Designing a minibinder against a GIY-YIG domain protein

A histidine sits midway along a strand of the target, a GIY-YIG domain-containing protein from Bacteroidota. The starting design, a minibinder of 64 residues, hydrogen-bonds to this histidine and lays its own short strand alongside, while its three helices meet the surrounding surface.

Target sequence: MEYVVYILYSRRFDKTYVGCTSSIISRFHSHNTYATKGWTVRYRPWEVIHIAFFDTKPEALSKEKWFKTGAGRRHKDTLVQAFLKSN

Starting binder: QAVELDFKEILELLKNVKSLDPKEQRRAQAIVALYYSLKALMNPKYSKEFDEAIKKAEEVFKNQ

Folding the sequences together gives this model.
Amino acid sequence: MEYVVYILYSRRFDKTYVGCTSSIISRFHSHNTYATKGWTVRYRPWEVIHIAFFDTKPEALSKEKWFKTGAGRRHKDTLVQAFLKSN
Amino acid sequence: QAVELDFKEILELLKNVKSLDPKEQRRAQAIVALYYSLKALMNPKYSKEFDEAIKKAEEVFKNQ
């Protein structure tokens, strides 16, 4: 089973979102069903600017948590700048 | 073993998924389904592509 950490970027609002999912089929159905509410709806549209795959859940959660650290935020900023430069 | 894709790599994958070898195509179809699932948060423009991507992912992964 693959675990995925992903970064969404709202160009319109200059916002990022870091998420993690463990199942592409059931999580995508569940995620899409509940995506009509909350913070992510407020800042649509979103673009997917980064995807990382991990074999284990602890690895994925560690990476997701890392994006919230100072070093991780700086890396996320570089991913955003690279996206903006090519678009 | 981690595999990471930035935006340019995601776009290249979307363009080239059909030309990958069978093993890489399975992973690529999962990425395509994930991509369109996430894009569906941008609503309704991508709901058709999301439905198609989910169907294709279900065919590849079979209730994993």

All structures and binding effects here are computed, not measured. Each design mutates the baseline, meaning the best binder so far.

Design 1 is L34I. Binder Leu34, in the second helix, rests against target Val4, Phe28 and Ile51. Would this variant outcompete the baseline for the target?

Prediction: Plausibly not; they look evenly matched, and Leu34 stays. Isoleucine keeps target Val4 and trades the other partners for Ile24 and Phe53. This hydrophobic patch seems broad enough to accept either isomer.

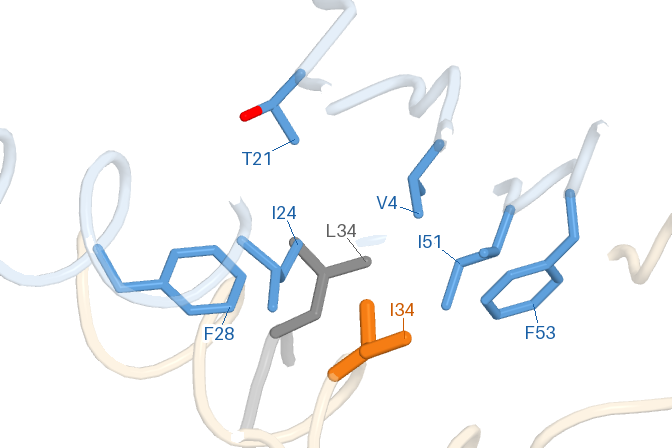
L34I among target Val4, Ile24, Phe28, Ile51 and Phe53, with the old side chain in gray, the new one in orange and target residues in blue. Dashes in these pictures mark polar contacts in a single prediction; the text goes by what most predictions agree on, which may be fewer bonds.

Design 2 is A57G. Binder Ala57, in the third helix, only grazes target Ile25. How would you describe the impact on binding?

Prediction: Negligible, most likely, so the baseline stands. Glycine still grazes Ile25. Binder Leu38 and Leu41 pick up target Phe28, while Leu34 lets go of target Ile51. The missing methyl group probably contributes little.

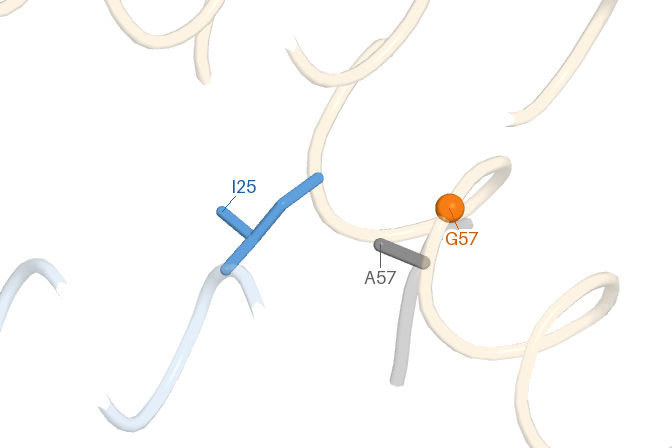
A57G beside target Ile25.

Design 3 is F61Y. Binder Phe61, further along the third helix, also brushes target Ile25. Is the mutated binder weaker or stronger?

Prediction: Neither, and the mutation is set aside. Tyrosine leans more fully on Ile25, but a similar ring at the fringe of the interface apparently changes little.

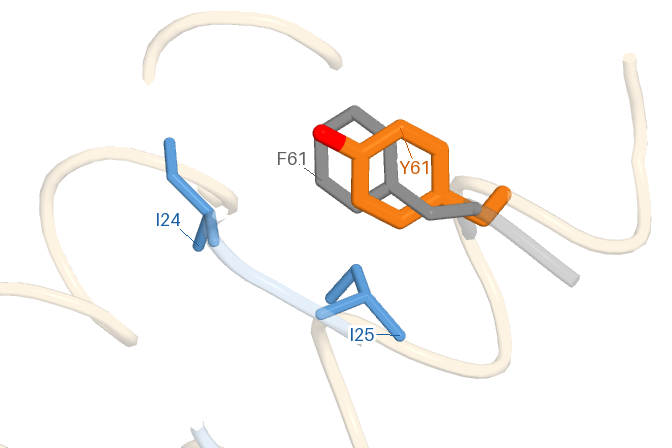
F61Y with target Ile24 and Ile25.

Design 4 is F7V. Binder Phe7 begins the first helix, contacts target Glu47, Ile49, Phe83 and Asn87, and shares a backbone hydrogen bond with Ile49. Would this variant beat the baseline to the target?

Prediction: No, plausibly it would lose, so Phe7 remains. The variant cannot be placed reliably, leaving no contacts to explain the loss. One possibility is that valine, which branches close to the backbone, suits the start of this helix poorly.

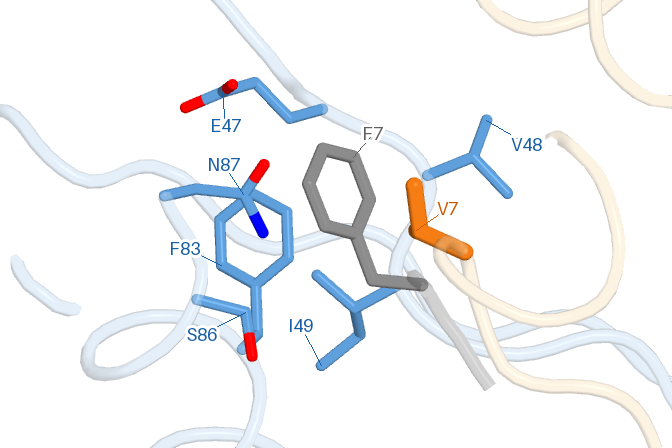
F7V with target Glu47, Ile49, Phe83 and Asn87.

Design 5 is E4D. On the binder's strand, Glu4 hydrogen-bonds to target His50, lies against His50 and Ala52, and forms a salt bridge with Lys63. What is the impact on binding?

Prediction: Negative, most likely, and Glu4 is kept. No trustworthy bound arrangement emerges. Aspartate has the same charge but is one carbon shorter, which suggests that reaching target His50 and Lys63 takes the longer side chain.

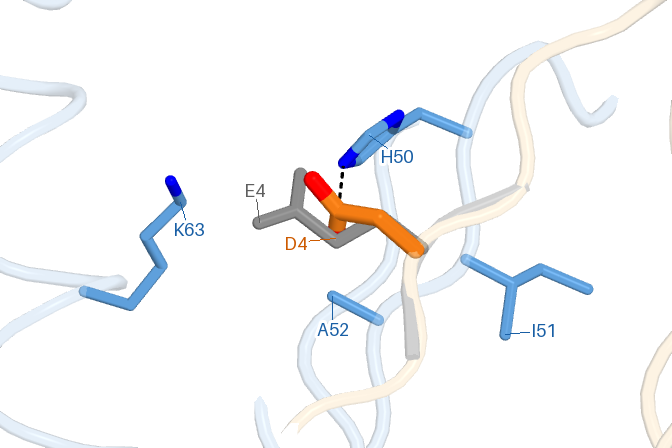
E4D with target His50, Ala52 and Lys63.

Design 6 is L5G. Binder Leu5, also on the strand, makes backbone hydrogen bonds to target His50 and Ile51. Does binding become weaker or stronger?

Prediction: Weaker, so the baseline holds. Where this variant sits is uncertain. Glycine could make the same backbone bonds in principle, but its flexibility may destabilize the strand that presents them.

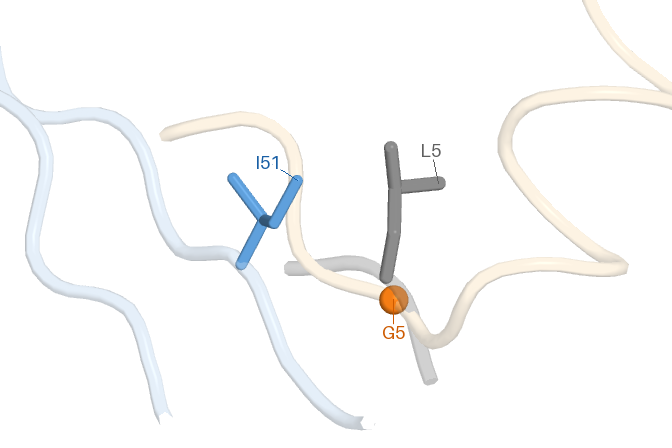
L5G next to target Ile51.

Design 7 is A2V. Binder Ala2, in the loop before the strand, touches target Phe54. Would this variant outcompete the baseline?

Prediction: Plausibly not; the two look level, and Ala2 stays. Valine also touches Phe54, and binder Leu41 gains contact with target Tyr34. Extra hydrophobic bulk so near the chain's end seems to earn nothing.

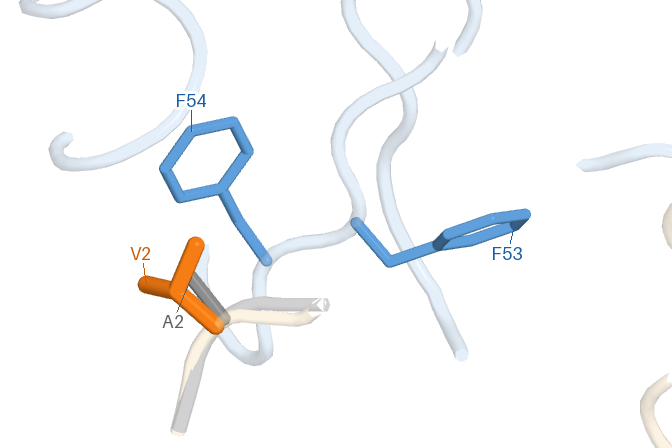
A2V with target Phe53 and Phe54.

Design 8 is D6Q. Binder Asp6, at the end of the strand, makes only glancing contact with target Ile49 and His50. How would you describe the effect on binding?

Prediction: Positive, most likely, and by a large margin. D6Q joins the baseline. Gln6 reaches Leu79 on a target helix, and the binder shifts. Its Arg27, Ala30 and Ile31 now meet target Phe53, Ser23 and Ile51 respectively, while its Phe7 leaves target Glu47 and its Leu34 leaves target Val4 and Ile51. A longer, neutral side chain probably lies against leucine more comfortably than a short, charged one, though the repositioning may also contribute.

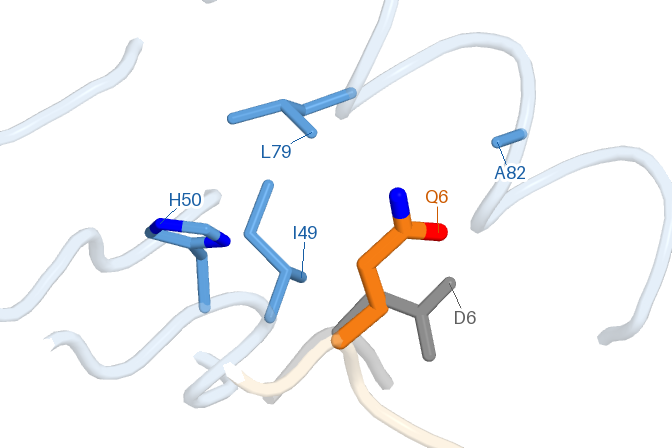
D6Q with target Ile49, His50, Leu79 and Ala82.

Design 9 is Y46D. Binder Tyr46, early in the third helix, rests on target Pro45. Is the binder weaker or stronger with this mutation?

Prediction: Stronger, and the baseline now carries D6Q+Y46D. Asp46 only skims target Pro45 and Glu47, while binder Leu34 regains target Ile51. The contacts do not fully explain the gain. Removing the ring may let the second helix settle, and aspartate often stabilizes the first turn of a helix.

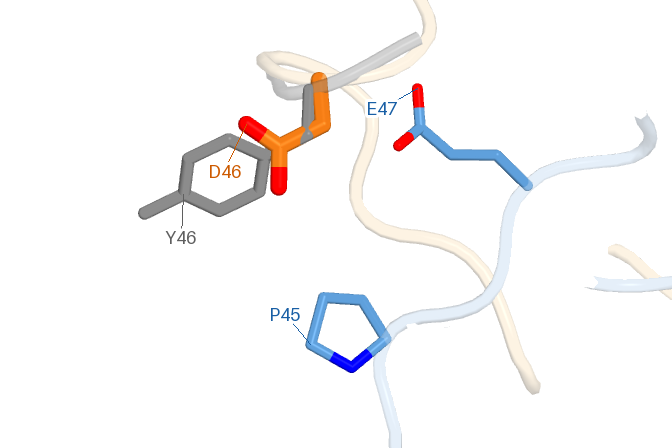
Y46D with target Pro45 and Glu47.

Design 10 is S37I. Binder Ser37, in the second helix, lightly touches target His31, Tyr34 and Thr36. Would this variant win the target from the baseline?

Prediction: No, plausibly it would lose badly, so Ser37 stays. There is no dependable model of the complex. A bulky, branched side chain may simply not fit where the helix passes these target residues.

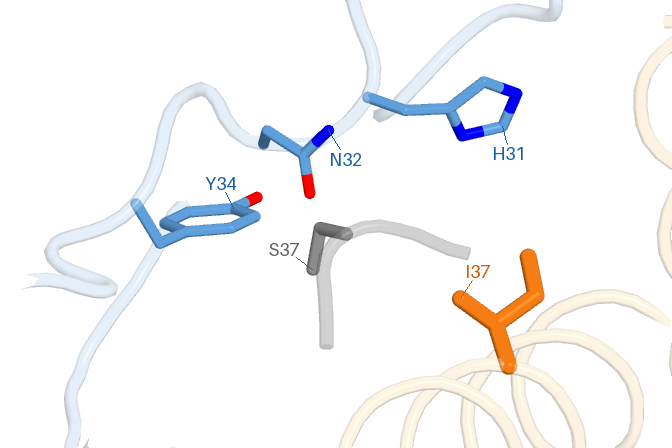
S37I, with the variant overlaid on the earlier design's pose, near target His31, Asn32 and Tyr34.

Design 11 is F7A. In the current baseline, binder Phe7 lies against target Phe83 and Asn87 and keeps its backbone bond to Ile49. What impact would you expect on binding?

Prediction: Negligible, most likely, and the baseline is unchanged. Ala7 still touches Phe83. Binder Val3 and Tyr35 gain target Phe53 and Val48 respectively, binder Ile10 loses target His50, and binder Asp46 nears the like-charged target Glu47. The ring appears dispensable here, so the loss with valine may reflect its branching more than its size, although that mutation is made on a different baseline.

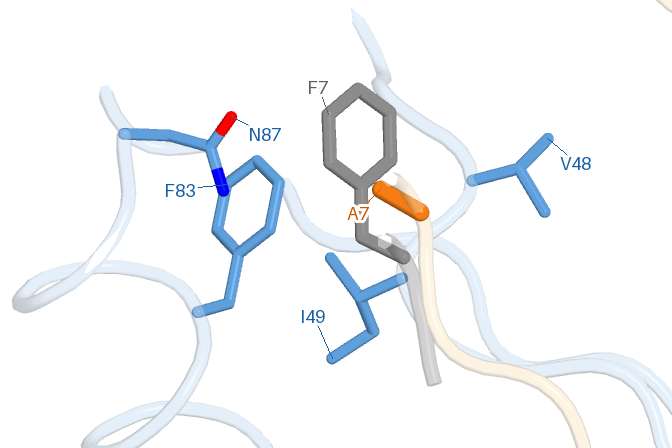
F7A with target Ile49, Phe83 and Asn87.

Design 12 is S47Y. Binder Ser47, in the third helix, has no lasting contact with the target. Weaker or stronger?

Prediction: Much weaker, and the mutation is dropped. Tyr47 hydrogen-bonds to the backbone of target Trp46 and Glu47 and presses on Glu47. Binder Leu5 and Met42 also gain target Phe53 and Val48 respectively. However, binder Gln6 loses target Leu79, Ile10 loses target His50, and Arg27 loses its salt bridge to target Glu2. The large ring seems to make its new contacts at the expense of more valuable ones.

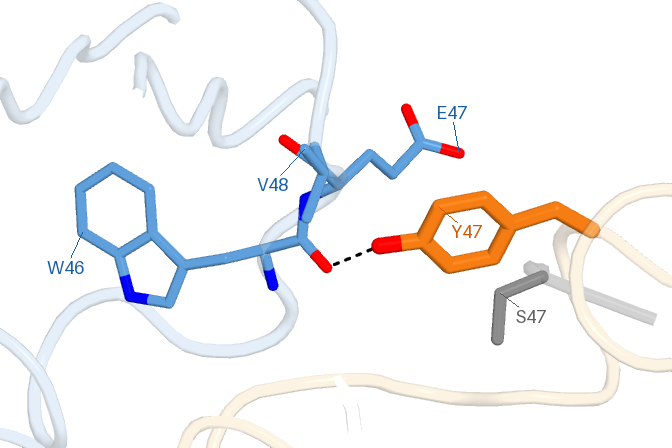
S47Y with target Trp46, Glu47 and Val48.

Design 13 is I10S. Binder Ile10, in the first helix, sits against target His50 and Ile51. Would this variant outcompete the baseline?

Prediction: No, plausibly it would fall far behind, so Ile10 is retained. Serine makes no consistent contact, and the binder adopts a different placement. Isoleucine probably anchors the helix over the paired strands, a job a small polar group is ill suited to.

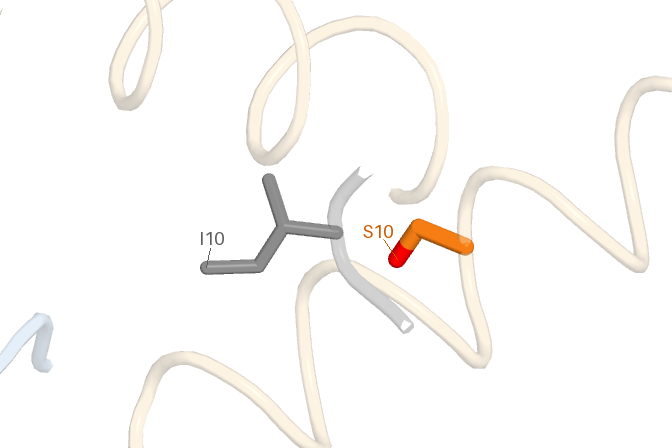
I10S, with the old binder overlaid on the new pose and no target residue near enough to draw.

Design 14 is L41D. Binder Leu41, at the end of the second helix, nestles among target Thr36, Thr40, Val41, Arg44 and Trp46, with a backbone hydrogen bond to Trp46. How would you describe the impact on binding?

Prediction: Negative, most likely, and Leu41 stays. Aspartate keeps the backbone bond, still touches target Arg44 and Trp46, and adds a salt bridge to Arg44, which also bonds to the backbone of binder Ala40. But it gives up target Thr36, Thr40 and Val41, and binder Leu34 loses target Ile51. The charge pair apparently cannot repay the lost hydrophobic packing.

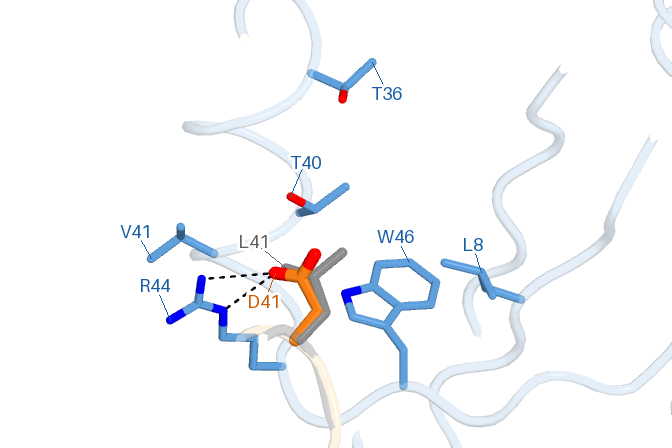
L41D among target Thr36, Thr40, Val41, Arg44 and Trp46.

Design 15 is F50V. Binder Phe50, in the third helix, leans on target Val48. Is the resulting binder weaker or stronger?

Prediction: Far weaker, so Phe50 is kept. Valine holds no stable contact with the target, and the binder shifts. Its Val3, Phe7 and Leu34 gain target Phe53, Glu47 and Val4 respectively, but its Glu4 loses the hydrogen bond to target His50, its Ile10 leaves that histidine, and its Arg27 parts from target Glu2. The ring likely both reaches Val48 and braces the binder's helices.

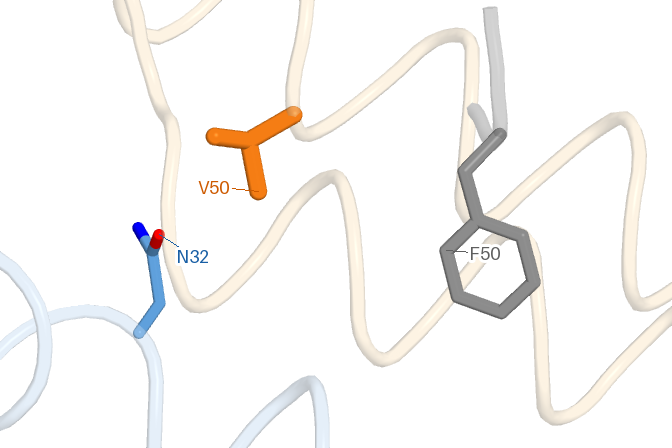
F50V, with the old binder overlaid on the new pose, near target Asn32.

Design 16 is L34M. Binder Leu34 now contacts target Tyr6 and Ile51 from the second helix. Would this variant outcompete the baseline for the target?

Prediction: No, plausibly it would lose, and Leu34 remains. Methionine keeps those partners and adds target Thr21 and Val48. Binder Leu5 gains target Phe53, but Arg27 loses its salt bridge to target Glu2. Since isoleucine is tolerated on the starting binder, this patch may prefer a compact, branched side chain to a long, flexible one.

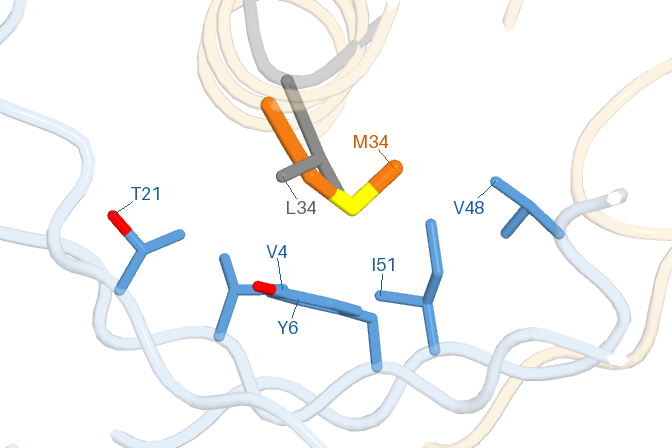
L34M with target Tyr6, Thr21, Val48 and Ile51.

The best design overall is D6Q+Y46D, predicted to bind far better than the start and modelled with a confident interface.

Final binder: QAVELQFKEILELLKNVKSLDPKEQRRAQAIVALYYSLKALMNPKDSKEFDEAIKKAEEVFKNQ

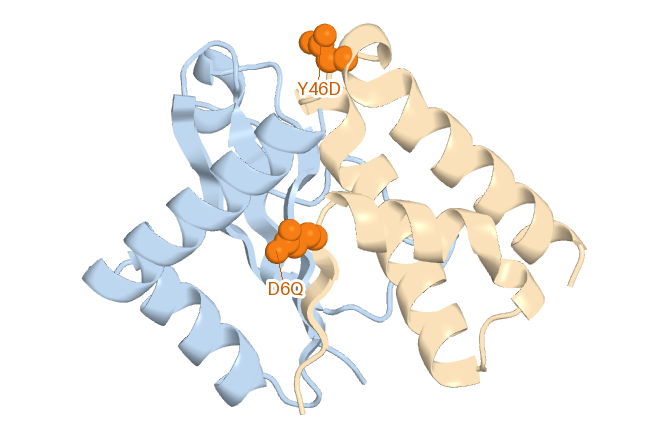
The whole final complex, with the target in pale blue, the binder in pale orange and the side chains changed by D6Q+Y46D as orange spheres.

For this target, the predictions favor a binder that pairs its backbone with target Ile49, Ile51 and Phe53. Along the binder's strand, they favor a glutamate at position 4 long enough to reach target His50 and Lys63, leucine over glycine at 5, and a neutral glutamine at 6 against target Leu79.

Hydrophobic side chains appear to carry much of the remaining interface: binder Ile10 on target His50 and Ile51, a branched residue at 34 on the target's sheet, Leu41 in the pocket beside target Trp46, and Phe50 on target Val48. Binder position 46 does better with aspartate than tyrosine, position 7 accepts phenylalanine or alanine, and positions 2, 57 and 61 tolerate the modest changes tried.

The predictions argue against bulk in place of the binder's serines at 37 and 47, valine at 7, methionine at 34, and small or polar replacements for the hydrophobic anchors. They also caution against gaining local contacts at the cost of established ones, such as those with target His50, Leu79 and Glu2.